Fitting a minibinder to the helix of a DUF4164 protein

A lone tryptophan juts from a helical stretch of the DUF4164 family protein of Anaplasma phagocytophilum. Leucines and isoleucines run along the helix on either side of it, bordered by charged residues, and a 93-residue minibinder lays two helices against this strip. All structures and outcomes here are computer predictions, not measurements, and real binding may differ.

Target: MIYNNLCDGFLLGISLEMGEIEEYSESLRRSFDKLSGALAARFGISSQNSTNSQLSELLSKVDELSARNAELEQELLNLKATCDEWKVTCSELIAKLDASIEVIRPILELEKN

Starting binder: SLDIELLEELIEEFEEALKLKDSVGKKKSKPFEKEAKKLEKKISKKGKGGKKKKKQVKEVKSENAEPFKKFEAKRKEYKELLEEVKKRLREKK

This is the structural model for those sequences.
């Protein structure tokens, strides 16, 4: 089995992909749910409602940012595809001009002689 | 030797090719610039987190400009040859 480069992505720390963001968010939510449940069982304190609300807001913000990032990545891919189409169009136009120039050049040389 | 009728036919063909290729080139570049500008605005509204994506858009804009610059240079070469053909026609008349 060939190693995957997932360890390199973890070591960089600043290059997070969309799947990694979602996994981190879910792991954080599970850990908080366990802690919140343990506190509720021992103390029954209404301040846990405020903590759950703050965590819920953070998780919602992470989901929103993840969706926005995915949208921007797709739009960048679309822009690159448009650029590739433009490259093909320009190559075709240049090739046609080159062909025309190769017709003109011999005619001009005949006129000089 | 020179053939005036051949030179006139060449001029007519070259002028038609210049009109068509110029029109096509202009029509293709404007949609890209519009899409790139919209994406830059969306990234800028995101604020602090958009610096990397802004750089990527700038790279694509630079990559898109290069084929047009090559086309413009080739078109200039073609126009210069057309003007030489016109000059020789005038000298024959």
């Amino acid at each position: 089995m060939i190693y995957n480069n997932l360890c390199d992505g973890f070591l960089l720390g600043i290059s997070l992909e969309m799947g990694e963001i979602e996994e981190y968010s879910e792991s954080l939510r599970r850990s908080f749910d366990k802690l919140s449940g343990a506190l509720a069982a021992r103390f029954g304190i209404s301040s846990q409602n405020s903590t759950n609300s703050q965590l819920s807001e953070l998780l919602s913000k992470v989901d929103e940012l993840s969706a926005r990032n995915a949208e921007l990545e797709q739009e960048l891919l679309n822009l690159k595809a448009t650029c590739d189409e433009w490259k093909v169009t320009c190559s075709e136009l240049i090739a046609k001009l080159d062909a025309s120039i190769e017709v003109i050049r011999p005619i001009l040389e005949l006129e000089k002689n | 030797s020179l053939d005036i009728e051949l030179l006139e036919e060449l001029i007519e063909e070259f002028e038609e090719a210049l009109k068509l290729k110029d029109s096509v080139g202009k029509k293709k570049s404007k949609p890209f610039e519009k899409e790139a500008k919209k994406l830059e605005k969306k990234i800028s509204k995101k604020g602090k987190g958009g610096k990397k994506k802004k750089k990527q858009v700038k790279e694509v804009k630079s990559e898109n400009a290069e084929p047009f610059k090559k086309f413009e240079a080739k078109r200039k070469e073609y126009k210069e040859l057309l003007e030489e053909v016109k000059k020789r026609l005038r000298e024959k008349k």

Each step mutates the running best, initially the starting binder, and mutations are kept only if the modelled interaction gets stronger.

The first step, K42Y, makes the modelled interaction weaker. The binder's Lys42 forms salt bridges with target Glu71 and Glu75, whereas the tyrosine variant cannot be placed reliably on the target. Losing a positive charge beside two glutamates is the likely cause.

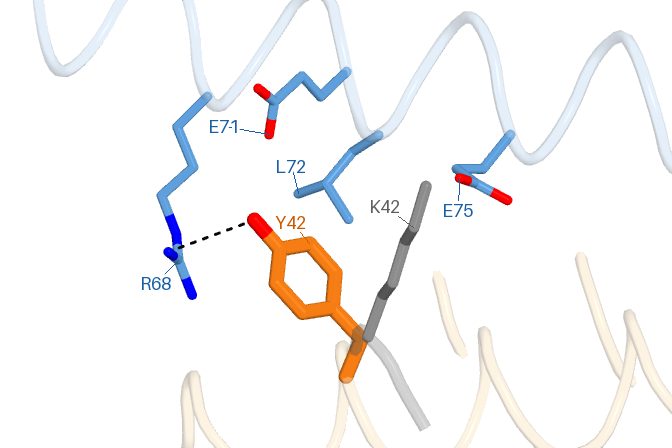
K42Y is shown with the old side chain in gray, the new one in orange, and target Arg68, Glu71, Leu72 and Glu75 in blue. Dashes in these pictures mark polar contacts in a single prediction; the text goes by what most predictions agree on, which may be fewer bonds.

With L81V, the modelled interaction stays about the same. Valine rests against target Ile101 just as leucine does, so this spot on the binder's second helix seems to tolerate a smaller hydrophobic side chain.

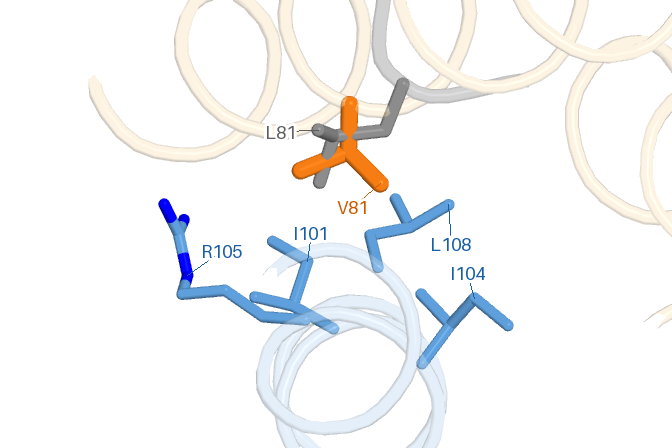
L81V beside target Ile101, Ile104, Arg105 and Leu108.

S29I+E35Q+K74F weakens the modelled interaction. Beforehand, binder Ser29 touches target Trp86, Glu35 grazes target Leu79, and Lys74 lies against target Leu97 while pairing with its neighbor Asp98. The variant has no dependable arrangement. Removing that salt bridge may hurt, but the three mutations cannot be separated here.

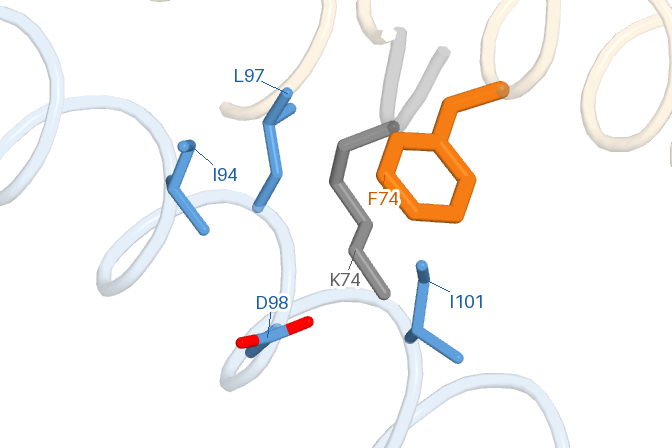
K74F near target Ile94, Leu97, Asp98 and Ile101.

Next comes I43S, and the modelled interaction gets weaker. Ile43, on the binder's first helix, covers target Leu72; with serine, the binder's placement becomes uncertain. A small polar group is probably a poor partner for that leucine.

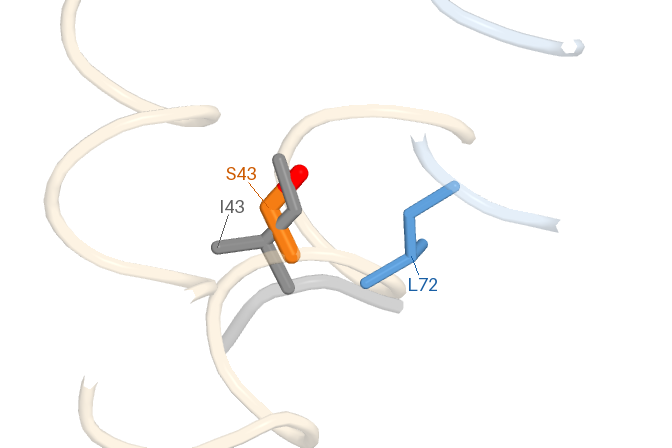
I43S next to target Leu72.

F14L leaves the modelled interaction essentially unchanged. Both side chains reach target Ile104 from the first helix, suggesting that this contact does not require an aromatic ring.

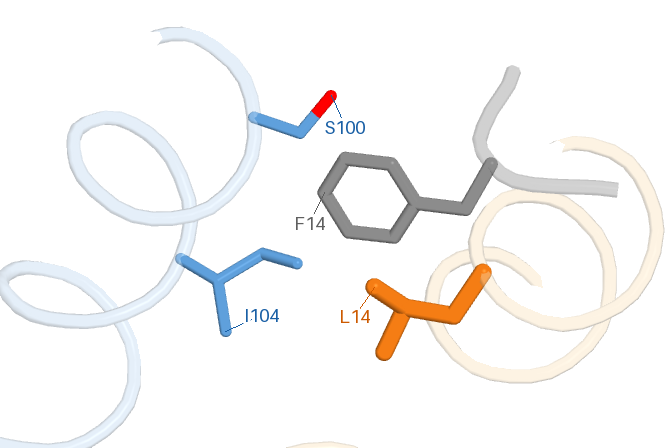
F14L with target Ser100 and Ile104.

The mutation E63P gives a weaker modelled interaction. Binder Glu63 leans on target Cys83 and forms a salt bridge with target Lys87, and no clear complex emerges once it is replaced. Proline removes both the charge and a backbone hydrogen-bond donor within the second helix, and either loss could matter.

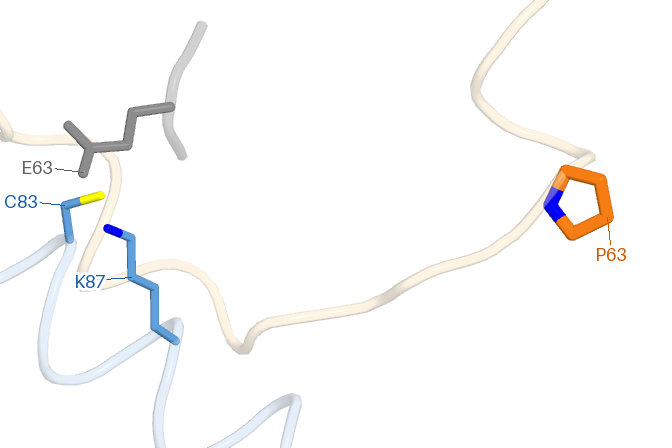
E63P beside target Cys83 and Lys87.

After K28M, the modelled interaction holds steady. Methionine keeps the lysine's contact with target Trp86 and adds target Glu85. Meanwhile, the tryptophan loses a backbone hydrogen bond from binder Asn64 and its contact with binder Pro67, so gains and losses may cancel.

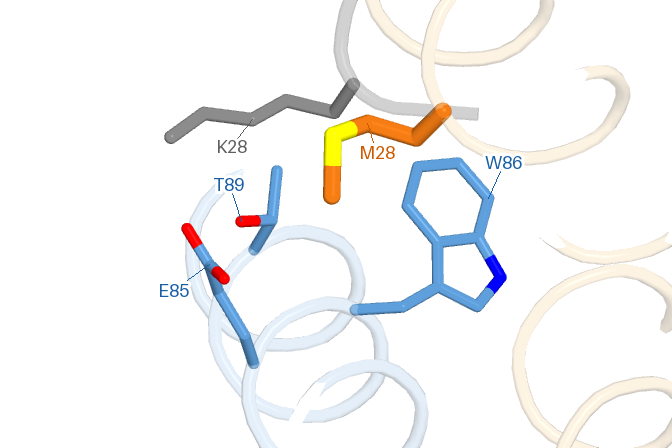
K28M near target Glu85, Trp86 and Thr89.

Combining F14L+K21R+L39F makes the modelled interaction weaker. In the running best, binder Phe14 meets target Ile104, Lys21 lies across target Leu93 and Leu97, and Leu39 sits against target Glu75 and Leu76. The new contacts are too uncertain to read. Since F14L alone is neutral, suspicion falls on the two bulkier replacements, or on the combination.

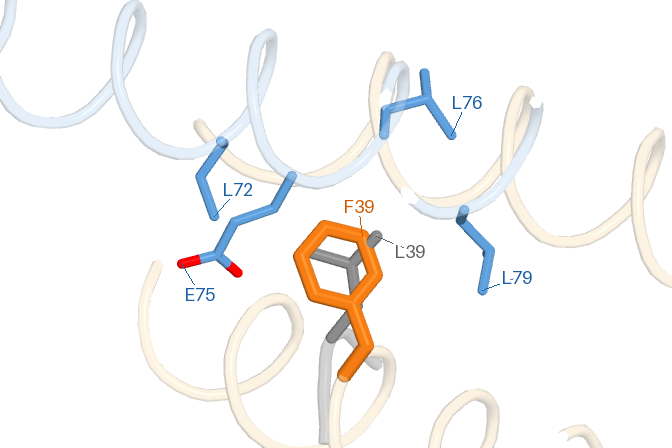
L39F among target Leu72, Glu75, Leu76 and Leu79.

With L39A, the modelled interaction weakens, and the binder finds no convincing position. Alanine is probably too short to replace leucine against target Glu75 and Leu76. The starting binder is still the running best.

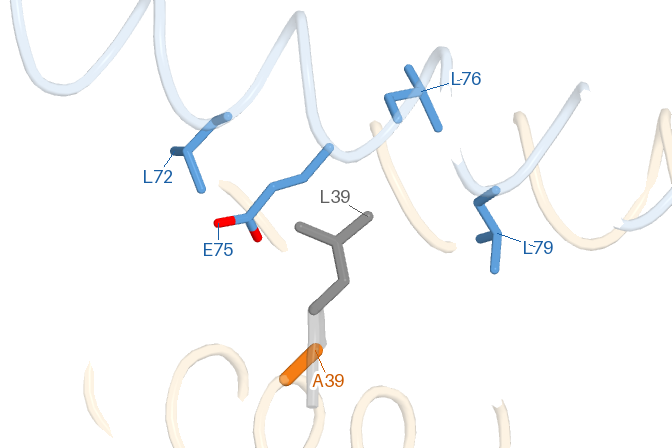
L39A among target Leu72, Glu75, Leu76 and Leu79.

P67A makes the modelled interaction stronger and is carried forward. Proline touches target Trp86, Lys87 and Cys90, while alanine keeps only the latter two, so the contacts do not explain the gain. Plausibly, removing a proline lets the second helix form more regularly.

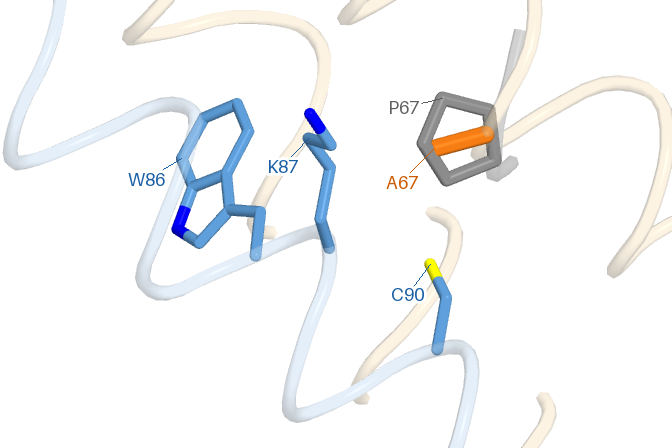
P67A beside target Trp86, Lys87 and Cys90.

Adding R88L makes no appreciable difference to the modelled interaction. Near the end of the second helix, leucine gives up arginine's hydrogen bond to the backbone of target Leu108 but still contacts that residue and target Glu111. The bond appears dispensable.

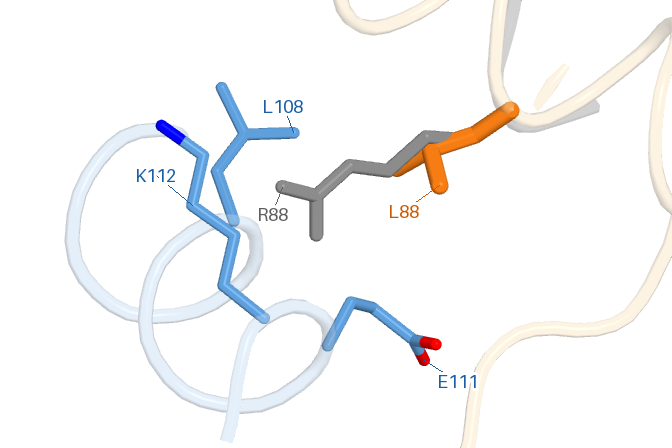
R88L near target Leu108, Glu111 and Lys112.

With F14V, the modelled interaction gets much weaker. Binder Phe14 spans target Ser100 and Ile104, but the valine variant has no trustworthy fit. Leucine is tolerated here in the starting binder, so valine may be too short, or its branching next to the backbone may suit the helix poorly.

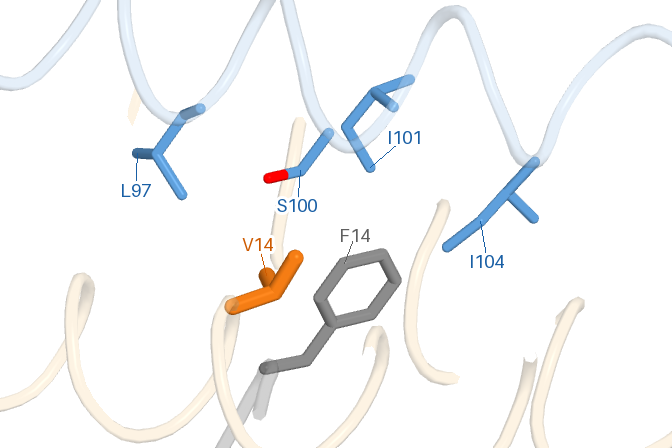
F14V with target Leu97, Ser100, Ile101 and Ile104.

E35Q+N64A+Y78F strengthens the modelled interaction, and all three mutations join P67A in the running best. Binder Gln35 settles against target Leu79, which glutamate only brushes, and hydrogen-bonds to target Thr82. Binder Ala64 trades asparagine's packing against target Cys83 and Trp86 for a backbone hydrogen bond to that tryptophan. Binder Phe78 retains tyrosine's contacts with target Leu97, Ser100 and Ile101 and adds Ile104.

Elsewhere, binder Phe14, Ser29 and Leu39 gain contacts, while binder Ile43 leaves target Leu72. A ring without a hydroxyl may suit the greasy patch, and alanine favors helices, but no single mutation can take the credit.

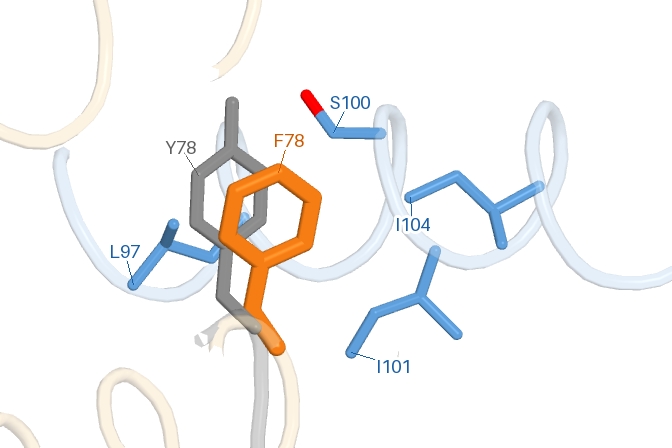
Y78F with target Leu97, Ser100, Ile101 and Ile104.

Under E63Q, the modelled interaction is about as strong as before. The salt bridge to target Lys87 becomes a hydrogen bond, and a negative charge close to target Asp84 disappears, perhaps an even trade. This suggests that proline's earlier cost here involves more than lost charge.

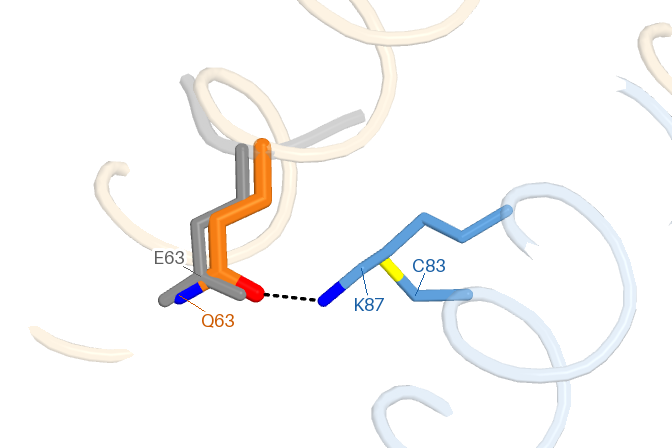
E63Q beside target Cys83 and Lys87.

G25A yields a stronger modelled interaction and is kept. Glycine, in the first helix, scarcely reaches target Trp86 and Leu93. Alanine presses against the tryptophan, and neighboring binder Val24 now meets target Leu93. The added methyl group probably fills a small gap while steadying the helix.

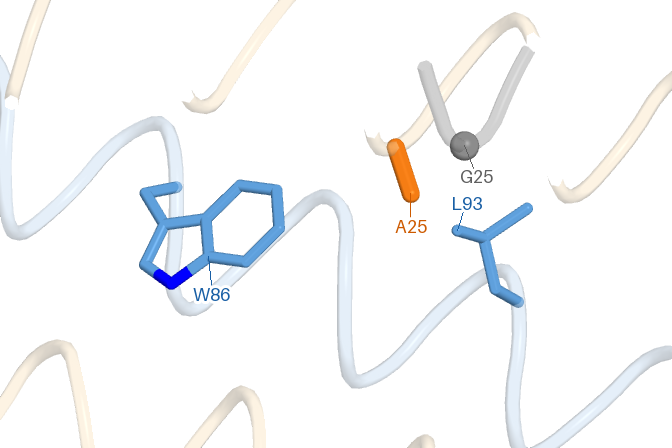
G25A near target Trp86 and Leu93.

F32G leaves the modelled interaction far weaker. The binder's ring covers target Leu79, Thr82 and Cys83, whereas glycine only skims the first two. Distant contacts also go, including the salt bridge from binder Lys42 to target Glu71. A hole in the interface and a more flexible helix could both contribute.

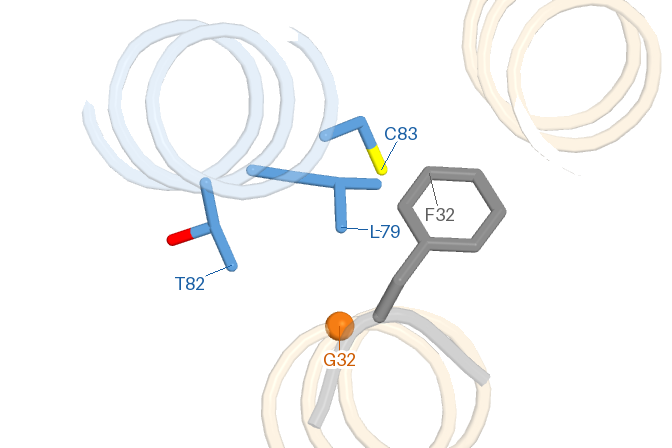
F32G with target Leu79, Thr82 and Cys83.

With F78I+L82I+R88K, the modelled interaction gets weaker. Binder Ile78 touches the same residues as phenylalanine, Ile82 nearly loses leucine's contact with target Ile104, and Lys88 keeps target Glu111 while adding Leu108. Binder Leu2 also loses its backbone hydrogen bond to that glutamate. Poorer packing by the isoleucines is possible, but the mutations are not tested separately.

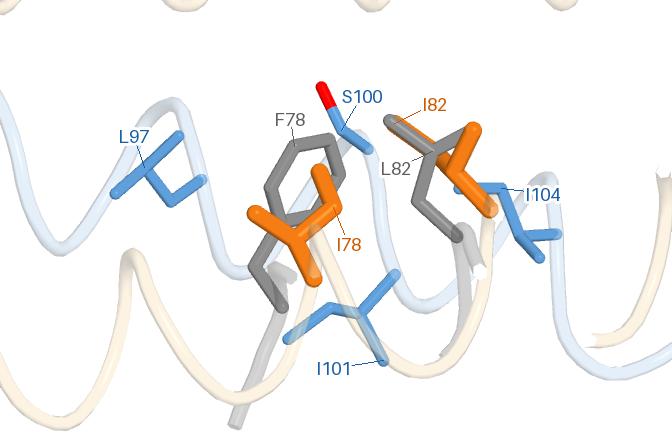
F78I+L82I near target Leu97, Ser100, Ile101 and Ile104.

V60L leaves the modelled interaction much as it is. From the second helix, leucine meets target Leu79, Lys80 and Cys83, as valine does, while binder Gln35 shifts its packing from target Leu79 to Thr82. There seems to be room for the extra carbon but little benefit.

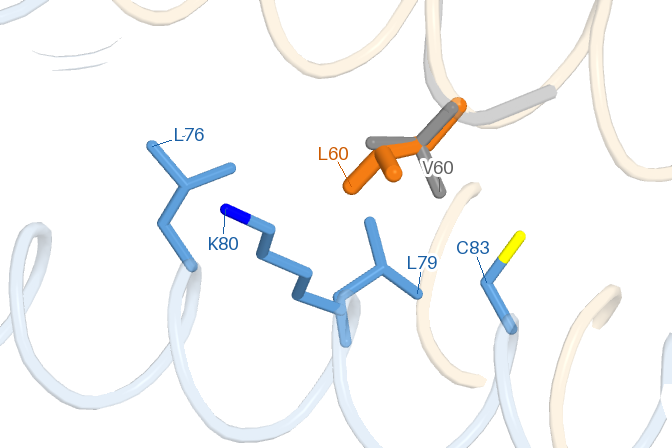
V60L beside target Leu76, Leu79, Lys80 and Cys83.

The overall best design carries G25A+E35Q+N64A+P67A+Y78F. Its modelled interaction is far stronger than the starting binder's, and its interface is predicted with confidence.

Final binder: SLDIELLEELIEEFEEALKLKDSVAKKKSKPFEKQAKKLEKKISKKGKGGKKKKKQVKEVKSEAAEAFKKFEAKRKEFKELLEEVKKRLREKK

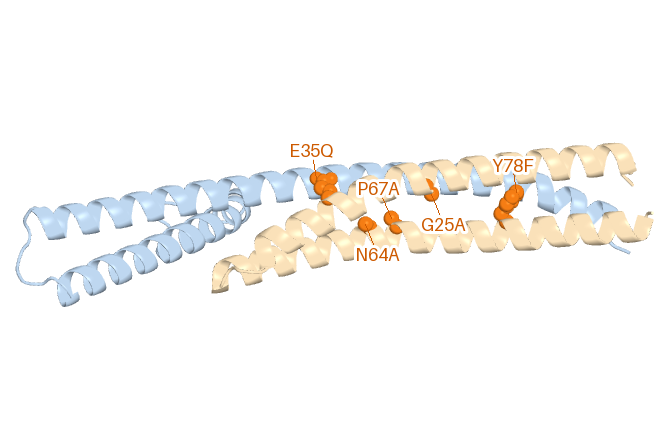
The whole final complex, with the target pale blue, the binder pale orange and side chains that differ from the start as orange spheres.

For this target, the predictions favor substantial hydrophobic side chains on both sides of the tryptophan. On one side, binder Phe32 and Leu39 cover the patch around target Leu79. On the other, binder Phe14, for which leucine can apparently stand in, and Phe78 cover the patch around target Ile104. Near target Trp86 itself, small, helix-friendly alanine is preferred at binder positions 25 and 67. The binder's Gln35, Ala64 and Phe78 are supported only as a group.

Along the edges, the predictions favor keeping binder Lys42 beside target Glu71 and Glu75, and possibly Lys74 beside target Asp98, while binder position 63 accepts glutamate or glutamine opposite target Lys87. They argue against proline within the second helix, glycine at binder positions 25 and 32, and cutting the binder's hydrophobic residues at 14, 32, 39 and 43 down to small ones.